The target is a Dps family ferritin from Acetobacteraceae.

Target sequence: MDQVESAAPNAFLRDVRAISARMHGALLDEESEGADPALVLLQSALTAEILCVWRYTMMSVSLAGLKQPRIGAEFQEQANDERRHMVAIAQRIRELGGTPDFSPHGLETRFGEFGTRADLAGLVEQNLAAEREVIGLYRRMIDHFEPHDPVTALMLTNILEEESEHATDMQDLLSIETGGHG

Starting minibinder sequence: MTPEETRRAIYELFRERLAAPDSLDAVVDVMELADAYRRSQSDDDPASAEESNERGERLIEEFRERYR

Modelled complex:
């Protein structure tokens, strides 16, 4: 409940929360014309996965280049998981008649902050917060799809299980990096 | 290139490839570059680290040539 808040949210967590807000709007706006609600939800999830792929890939690259290759390998493995999620979501968008959009919506301006002032514990705190937000998003999506598109709900359930593992991994890493318990 | 310059180069390649028309292949391509870079980095030896940096720089240059 009372999580430690960073002095200022980094751009990564802010972007994830913005995606969450867009998905909430799509879930509430059932009568929106012009856009298929299923495709809007899946595109939002795709955008979140792309953001995680960027984040974890750049952490893996950073840590390898800073002589911490074992931790870097762990983040690369998590980035590979997010890539598999990204691919699955993109394929489902196509199966439902949409065109997946991989555009880097606003990521360029915020990555500059990430690459120059990385602090592993702070980065992991933001990753954990983002994973928890994403877990919430997937739960809401599963509830939305299950009554009428159980194929999509099953895909999202498999993704949710891996996101839960990522959150556990981030919590464990954070405990080690902060010297025990927080 | 410094490690920070290398990270920025990979980030810029990621951004450029995401803007490409074939975005699924583009994301896979950049992740393969990043994974090759990570695997090209040695862990613990300063002399090996400089050689690893040079391998990383070459991977980035080869990637840029492929997509110029």
């Amino acid at each position: 409940m009372d999580q430690v808040e960073s002095a200022a949210p980094n751009a990564f967590l802010r972007d994830v929360r913005a995606i969450s807000a867009r998905m909430h709007g799509a879930l509430l706006d059932e009568e929106s014309e012009g856009a298929d609600p299923a495709l809007v939800l899946l595109q939002s999830a795709l955008t979140a996965e792309i953001l995680c792929v960027w984040r974890y890939t750049m952490m893996s690259v950073s840590l390898a280049g800073l002589k911490q290759p074992r931790i870097g390998a762990e983040f690369q493995e998590q980035a590979n998981d997010e890539r598999r999620h990204m691919v699955a979501i993109a394929q489902r968008i196509r199966e439902l008649g949409g065109t997946p959009d991989f555009s880097p919506h606003g990521l360029e301006t915020r990555f500059g902050e990430f690459g120059t002032r990385a602090d592993l514990a702070g980065l992991v705190e933001q990753n954990l917060a983002a994973e928890r937000e994403v877990i919430g998003l997937y739960r809401r999506m599963i509830d939305h799809f299950e009554p009428h598109d159980p194929v999509t709900a099953l895909m999202l359930t498999n993704i949710l299980e891996e996101e839960s593992e990522h959150a556990t991994d981030m919590q464990d890493l954070l405990s080690i990096e902060t010297g025990g318990h927080g | 290139m410094t490690p920070e310059e290398t990270r920025r180069a990979i980030y810029e390649l990621f951004r450029e490839r995401l803007a490409a028309p074939d975005s699924l292949d583009a994301v896979v391509d950049v992740m393969e570059l990043a994974d090759a870079y990570r695997r090209s980095q040695s862990d613990d030896d300063p002399a090996s680290a400089e050689e690893s940096n040079e391998r990383g720089e070459r991977l980035i240059e080869e990637f840029r040539e492929r997509y110029r």

All structures and binding outcomes here are predicted by computer, not measured in the lab.

## Variant 1: Ala34 and Asp43

In the binder's second helix, Ala34 grazes target Thr57, Val61 and Gln76, and Asp43 grazes target Lys67. What happens with Ala34 to Ile and Asp43 to Asn together?

Prediction: The pair is predicted to be severely damaging, and the starting design remains the parent. No reliable bound arrangement emerges. Isoleucine may crowd the interface, or the lost charge near Lys67 may matter, but the effects cannot be separated.

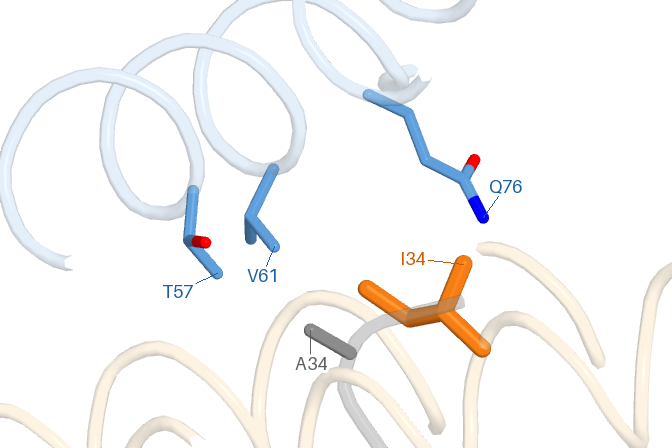
Ala34 to Ile beside target Thr57, Val61 and Gln76, with the old side chain gray, the new one orange and target residues blue. Only one of the repeated predictions is pictured each time, with dashes for its possible hydrogen bonds; the text counts only contacts that most of the models share.

## Variant 2: Arg38

Binder Arg38, also in the second helix, lies against target Ala64, Gly72 and Ala73. How does Arg38 to Met fare?

Prediction: This edit is predicted to impair binding. Methionine keeps Gly72 and meets Ser60 and Gln76, while binder Phe14 and Leu18 lose target Val53 and Ile50. These distant losses suggest that the binder sits differently.

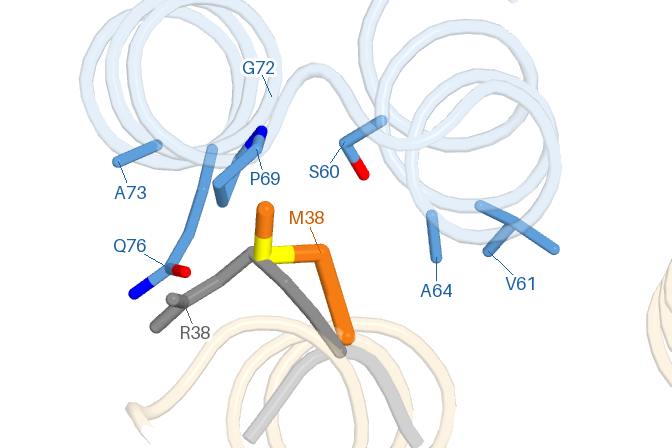
Arg38 to Met among target Ser60, Ala64, Gly72, Ala73 and Gln76.

## Variant 3: Gln41

Further along that helix, Gln41 rests on target Ala64. What does Gln41 to Ile do?

Prediction: It is predicted to be very harmful, leaving the binder without a dependable placement. A branched, nonpolar side chain may suit this edge poorly, though there are no trustworthy contacts to confirm it.

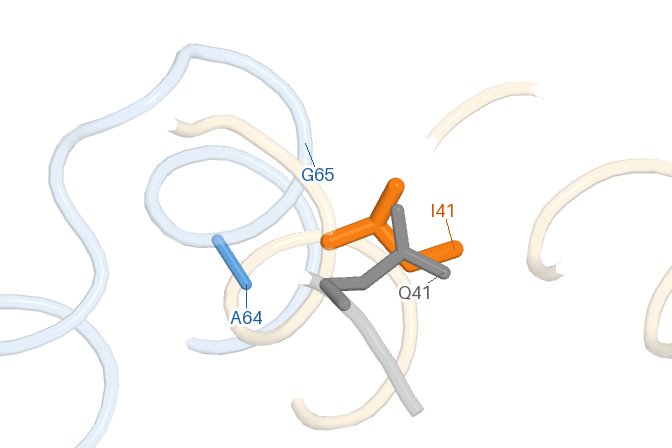
Gln41 to Ile near target Ala64 and Gly65, with the variant laid onto the parent's pose.

## Variant 4: Arg38

The parent still has Arg38 against target Ala64, Gly72 and Ala73. What about Arg38 to Leu?

Prediction: Leucine is predicted to be damaging. It touches Ser60, Ala64, Gly72 and Gln76, but binder Phe14 trades target Val53 for Met58, Leu18 loses Ile50, and Asp35 loses Gln76. A compact hydrophobic group apparently cannot stand in for arginine.

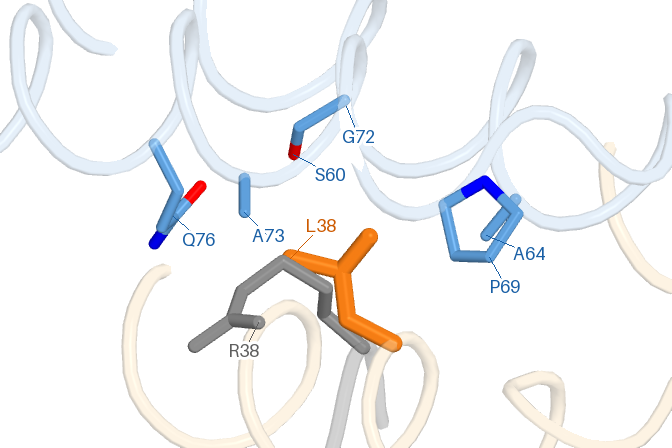
Arg38 to Leu beside target Ser60, Ala64, Gly72 and Gln76.

## Variant 5: Arg38

How does Arg38 to His play out on the same target patch of Ala64, Gly72 and Ala73?

Prediction: Histidine is predicted to impair binding, so arginine stays. The ring hydrogen bonds to target Gln76 and the backbone of Pro69 and Ala73, yet the first helix again loses target Val53 and Ile50. All three replacements share that loss, suggesting that arginine's length or charge helps seat the whole binder.

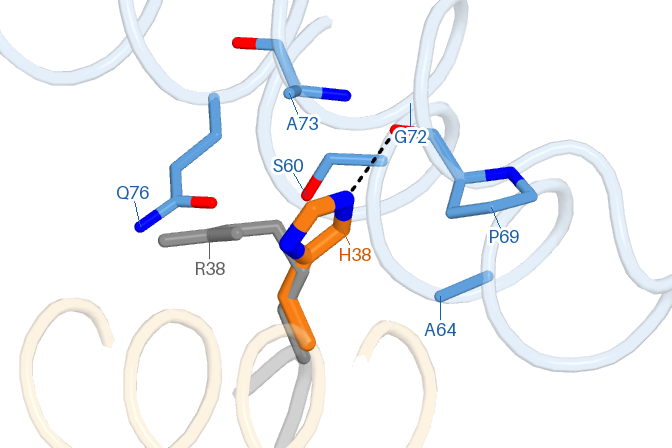
Arg38 to His among target Pro69, Gly72, Ala73 and Gln76.

## Variant 6: Ile10

In the binder's first helix, Ile10 contacts target Met58 and Val61. What follows from Ile10 to Trp?

Prediction: The edit is predicted to be harmful. Tryptophan finds no lasting target contact, and binder Phe14, Leu18 and Ser23 lose target Val53, Ile50 and Phe102, respectively. The ring is probably too bulky for isoleucine's place.

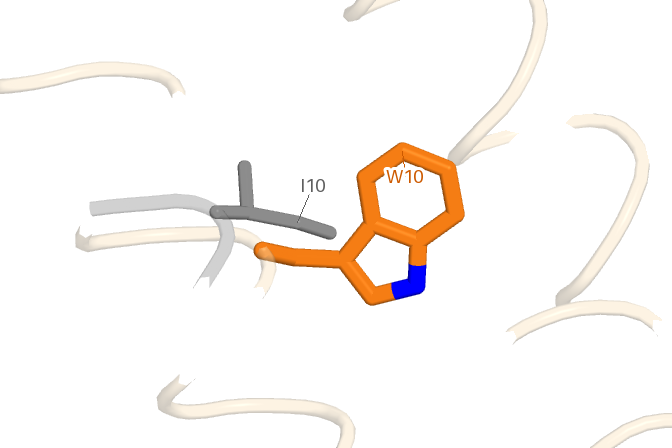
Ile10 to Trp, with the parent laid onto the new pose and no target residue close enough to draw.

## Variant 7: Ala34

Binder Ala34 only brushes target Thr57, Val61 and Gln76. What does Ala34 to Leu do by itself?

Prediction: It is predicted to impair binding. Leucine reaches target Trp54 and Thr57, while binder Phe14 loses Thr57, Leu18 loses Ile50, and Asp35 loses Gln76. As variant 1 also hints, there may be little room here for a larger side chain.

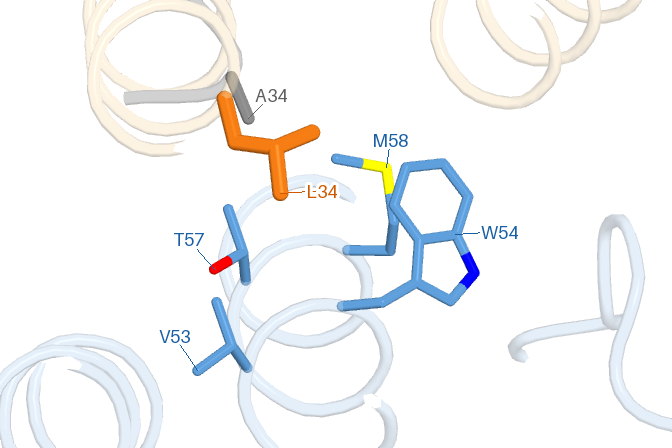
Ala34 to Leu near target Trp54 and Thr57, with the parent laid onto the new pose.

## Variant 8: Tyr37

Tyr37, in the binder's second helix, leans on target Val61. How does Tyr37 to Gln compare?

Prediction: Glutamine is predicted to be damaging. It hardly reaches Val61, and likely covers that hydrophobic side chain less well than a broad ring does.

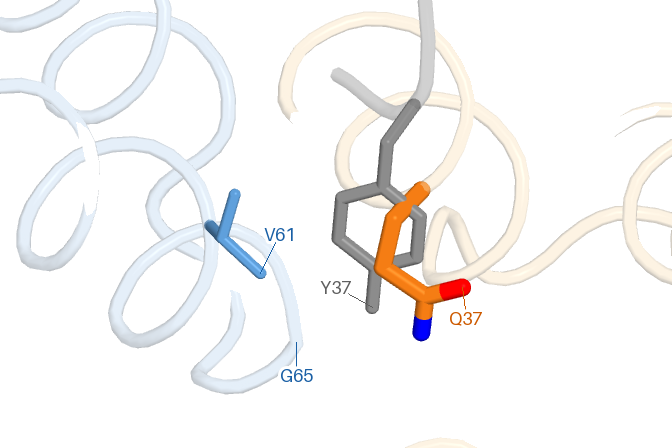
Tyr37 to Gln near target Val61 and Gly65.

## Variant 9: Val28

Early in the binder's second helix, Val28 makes only glancing contact with target Arg83. What comes of Val28 to Ala?

Prediction: This edit is predicted to improve binding, and the variant becomes the parent. Alanine settles against Arg83, perhaps because its small size permits a closer approach.

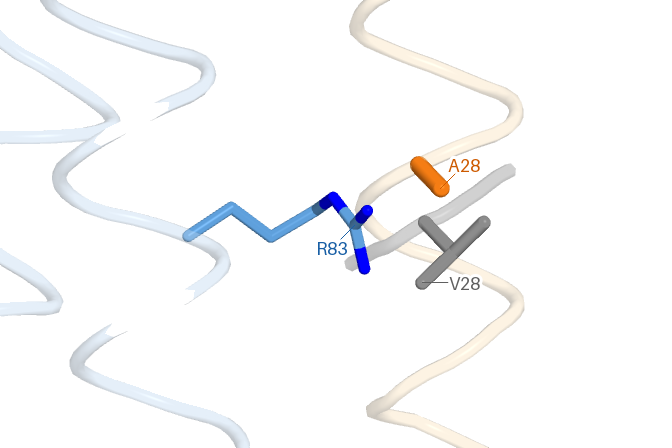
Val28 to Ala beside target Arg83.

## Variant 10: Phe14

Phe14, in the binder's first helix, sits against target Val53 and Trp54. What is the effect of Phe14 to Tyr?

Prediction: Tyrosine is predicted to be tolerated, with no clear gain, so phenylalanine stays. The ring keeps both contacts and adds a hydrogen bond to the backbone of target Ile50. That bond may only repay the cost of taking a hydroxyl out of water.

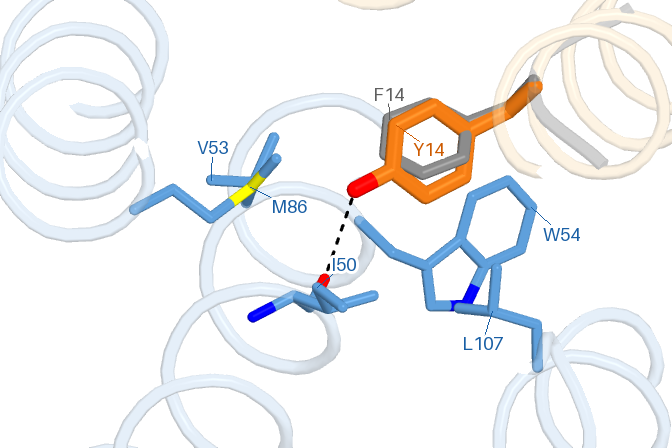
Phe14 to Tyr among target Ile50, Val53 and Trp54.

## Variant 11: Leu18

One helical turn on, binder Leu18 touches target Ile50. What changes with Leu18 to Met?

Prediction: The edit is predicted to be harmless but no better, and is not kept. Methionine holds Ile50 and extends to target Phe102 and Pro104. Its flexibility may offset the extra contact.

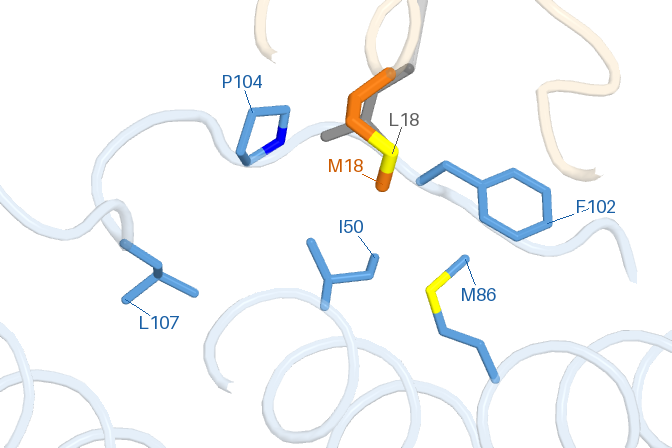
Leu18 to Met near target Ile50, Phe102 and Pro104.

## Variant 12: Tyr11

Tyr11, in the binder's first helix, meets target Trp54, Met58 and Phe111. How does Tyr11 to His fare?

Prediction: Histidine is predicted to be advantageous and is carried forward. It keeps those partners, adds target Leu107 and Glu108, and hydrogen bonds to Trp54 and the Leu107 backbone. Binder Phe14 and Arg15 also gain target Leu107 and Pro104, respectively. The smaller polar ring seems to draw the helix and this target loop together.

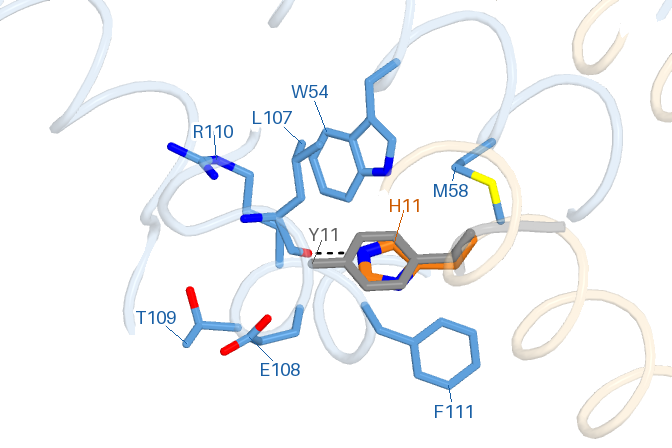
Tyr11 to His among target Trp54, Met58, Leu107, Glu108 and Phe111.

## Variant 13: Asp35

Asp35, in the binder's second helix, contacts target Gln76. What does Asp35 to Glu bring?

Prediction: It is predicted to leave binding about the same, so aspartate stays. Glutamate preserves the charge and the Gln76 contact, which may be why small contact losses at binder Phe14, Arg15 and Arg38 matter little.

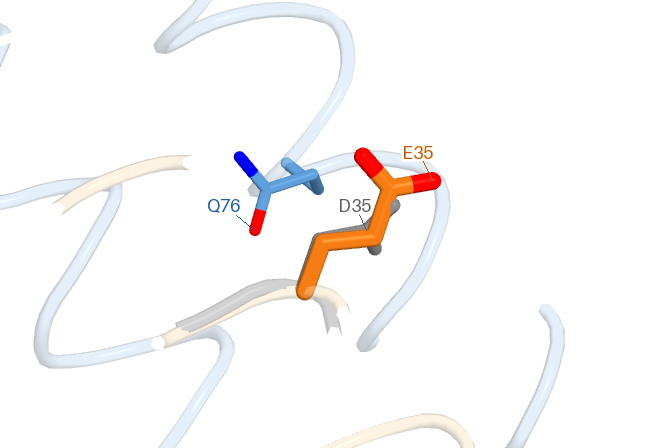
Asp35 to Glu beside target Gln76.

## Variant 14: Arg15 and Ser23

Binder Arg15, in the first helix, touches target Pro104 and forms a salt bridge with Glu108. Ser23, in the binder's connecting loop, touches target Phe102. What happens with Arg15 to Ile plus Ser23 to Asp?

Prediction: Together they are predicted to be helpful, and both enter the parent. Ile15 lies against target Pro104, Leu107 and Glu108. Asp23 has no persistent target partner, but binder Pro21 now reaches Phe102. Hydrophobic contact may outweigh the lost salt bridge, although this variant cannot divide the credit.

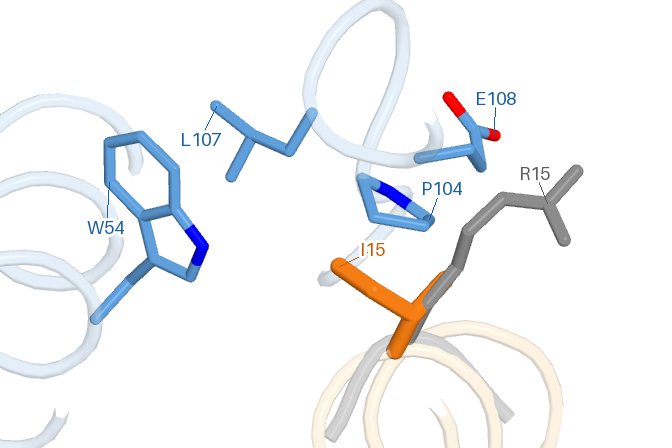
Arg15 to Ile near target Trp54, Pro104, Leu107 and Glu108.

## Variant 15: Pro21 and Asp25

In the binder's loop, Pro21 rests on target Phe102, while Asp25 touches target Val87 and forms a salt bridge with Arg83. What do Pro21 to His and Asp25 to Ile do together?

Prediction: The combination is predicted to impair binding and is dropped. His21 still meets Phe102, but Ile25 only skims Arg83 and Val87. The missing salt bridge is a plausible cause, as is the loss of proline's rigidity.

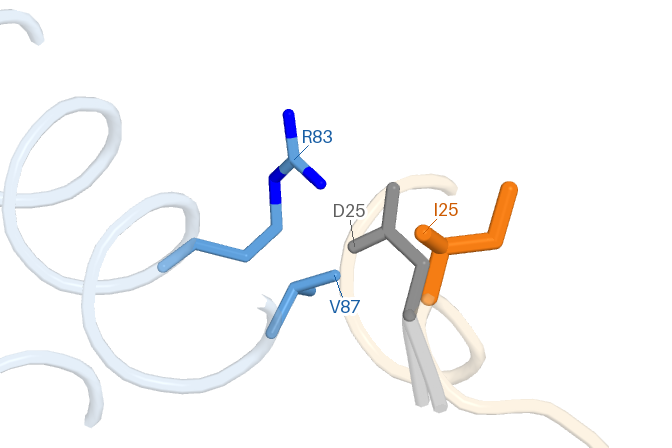
Asp25 to Ile beside target Arg83 and Val87.

## Variant 16: Arg8 and Ala19

In the binder's first helix, Arg8 contacts target Phe111 and Ala19 contacts target Pro104. How do Arg8 to Phe and Ala19 to His compare with the parent?

Prediction: The pair is predicted to be tolerated without benefit, and neither edit is kept. Each new ring retains the old residue's partner, suggesting that these peripheral sites have room to spare.

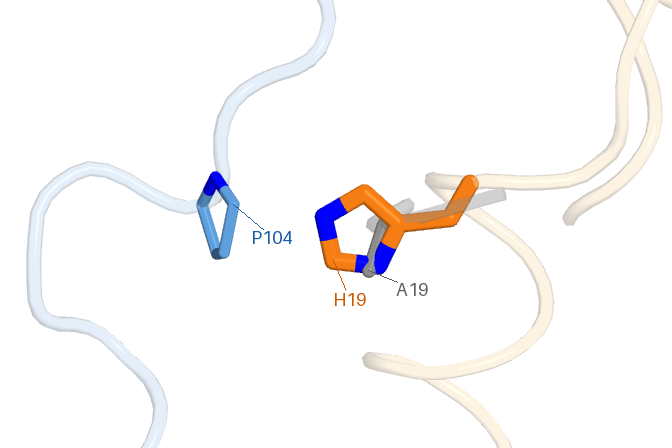
Ala19 to His beside target Pro104.

## Variant 17: Ile15

Binder Ile15 lies against target Pro104, Leu107 and Glu108. What happens with Ile15 to Arg, leaving Asp23 in place?

Prediction: The reversal is predicted to be highly damaging, so isoleucine stays. Arginine restores the Glu108 salt bridge but gives up Pro104 and Leu107. Binder His11 also loses its hydrogen bond to the Leu107 backbone, and Pro21 loses target Phe102. This isolates Ile15 as important in this parent, probably because it anchors the helix to the target loop.

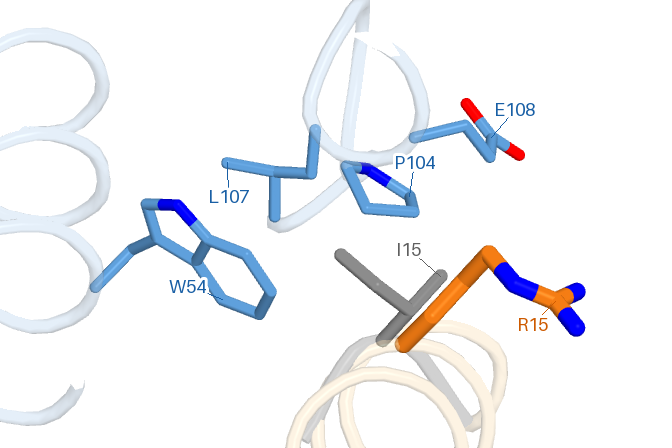
Ile15 to Arg near target Pro104, Leu107 and Glu108.

## Variant 18: Ala19

Binder Ala19 touches target Pro104. What does Ala19 to Arg do?

Prediction: Arginine is predicted to be harmless, with no real advantage, so alanine stays. It keeps Pro104 and adds a salt bridge with target Glu108. Surrounding water may weaken such a pairing at the interface edge.

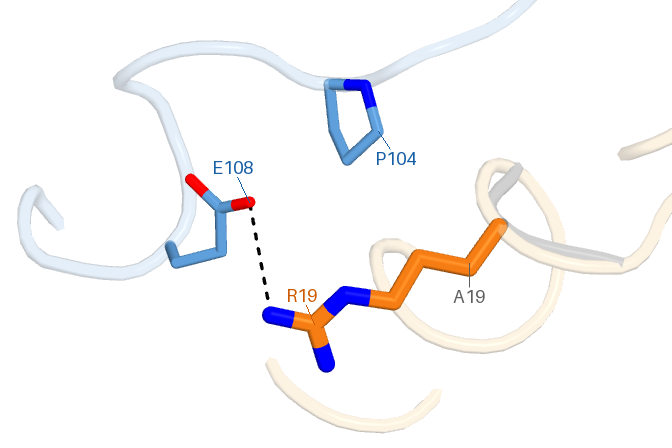
Ala19 to Arg beside target Pro104 and Glu108.

## What this target wants

The best design is variant 14, carrying Tyr11 to His, Arg15 to Ile, Ser23 to Asp and Val28 to Ala. It is predicted to bind far better than the start, with a confidently modelled interface.

Final sequence: MTPEETRRAIHELFIERLAAPDDLDAVADVMELADAYRRSQSDDDPASAEESNERGERLIEEFRERYR

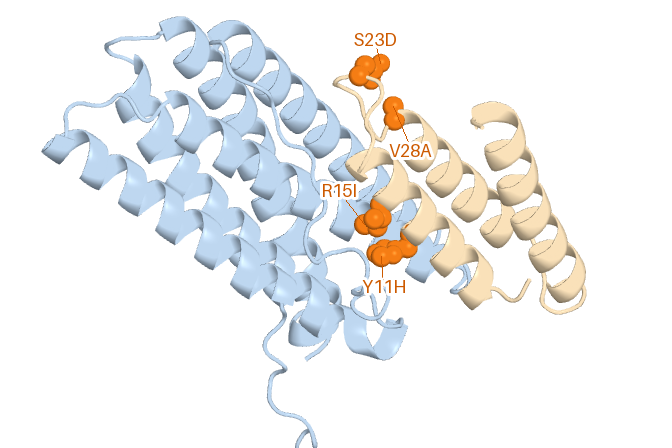
The final complex, with the target pale blue, the binder pale orange and side chains that differ from the start as orange spheres.

On the binder's first helix, the predictions favor snug contact with the target patch around Trp54 and the loop from Phe102 to Phe111. That means a small hydrogen-bonding ring at position 11, hydrophobic isoleucine at 10 and 15, an aromatic ring at 14, and leucine or methionine at 18. Positions 8 and 19 appear permissive.

Around target Arg83, they favor a small residue at binder position 28 and keeping Pro21 and Asp25, though those two are tested only together. Along the second helix, they favor small Ala34, an acidic residue at 35, Tyr37 over target Val61, long Arg38 by target Gly72 and Ala73, and polar Gln41.

The predictions argue against extra bulk at binder positions 10 and 34, replacing Arg38, isoleucine at 41, and trading hydrophobic contact at 15 for a salt bridge. An added hydrogen bond or salt bridge does not by itself improve predicted binding, especially when contacts elsewhere slip.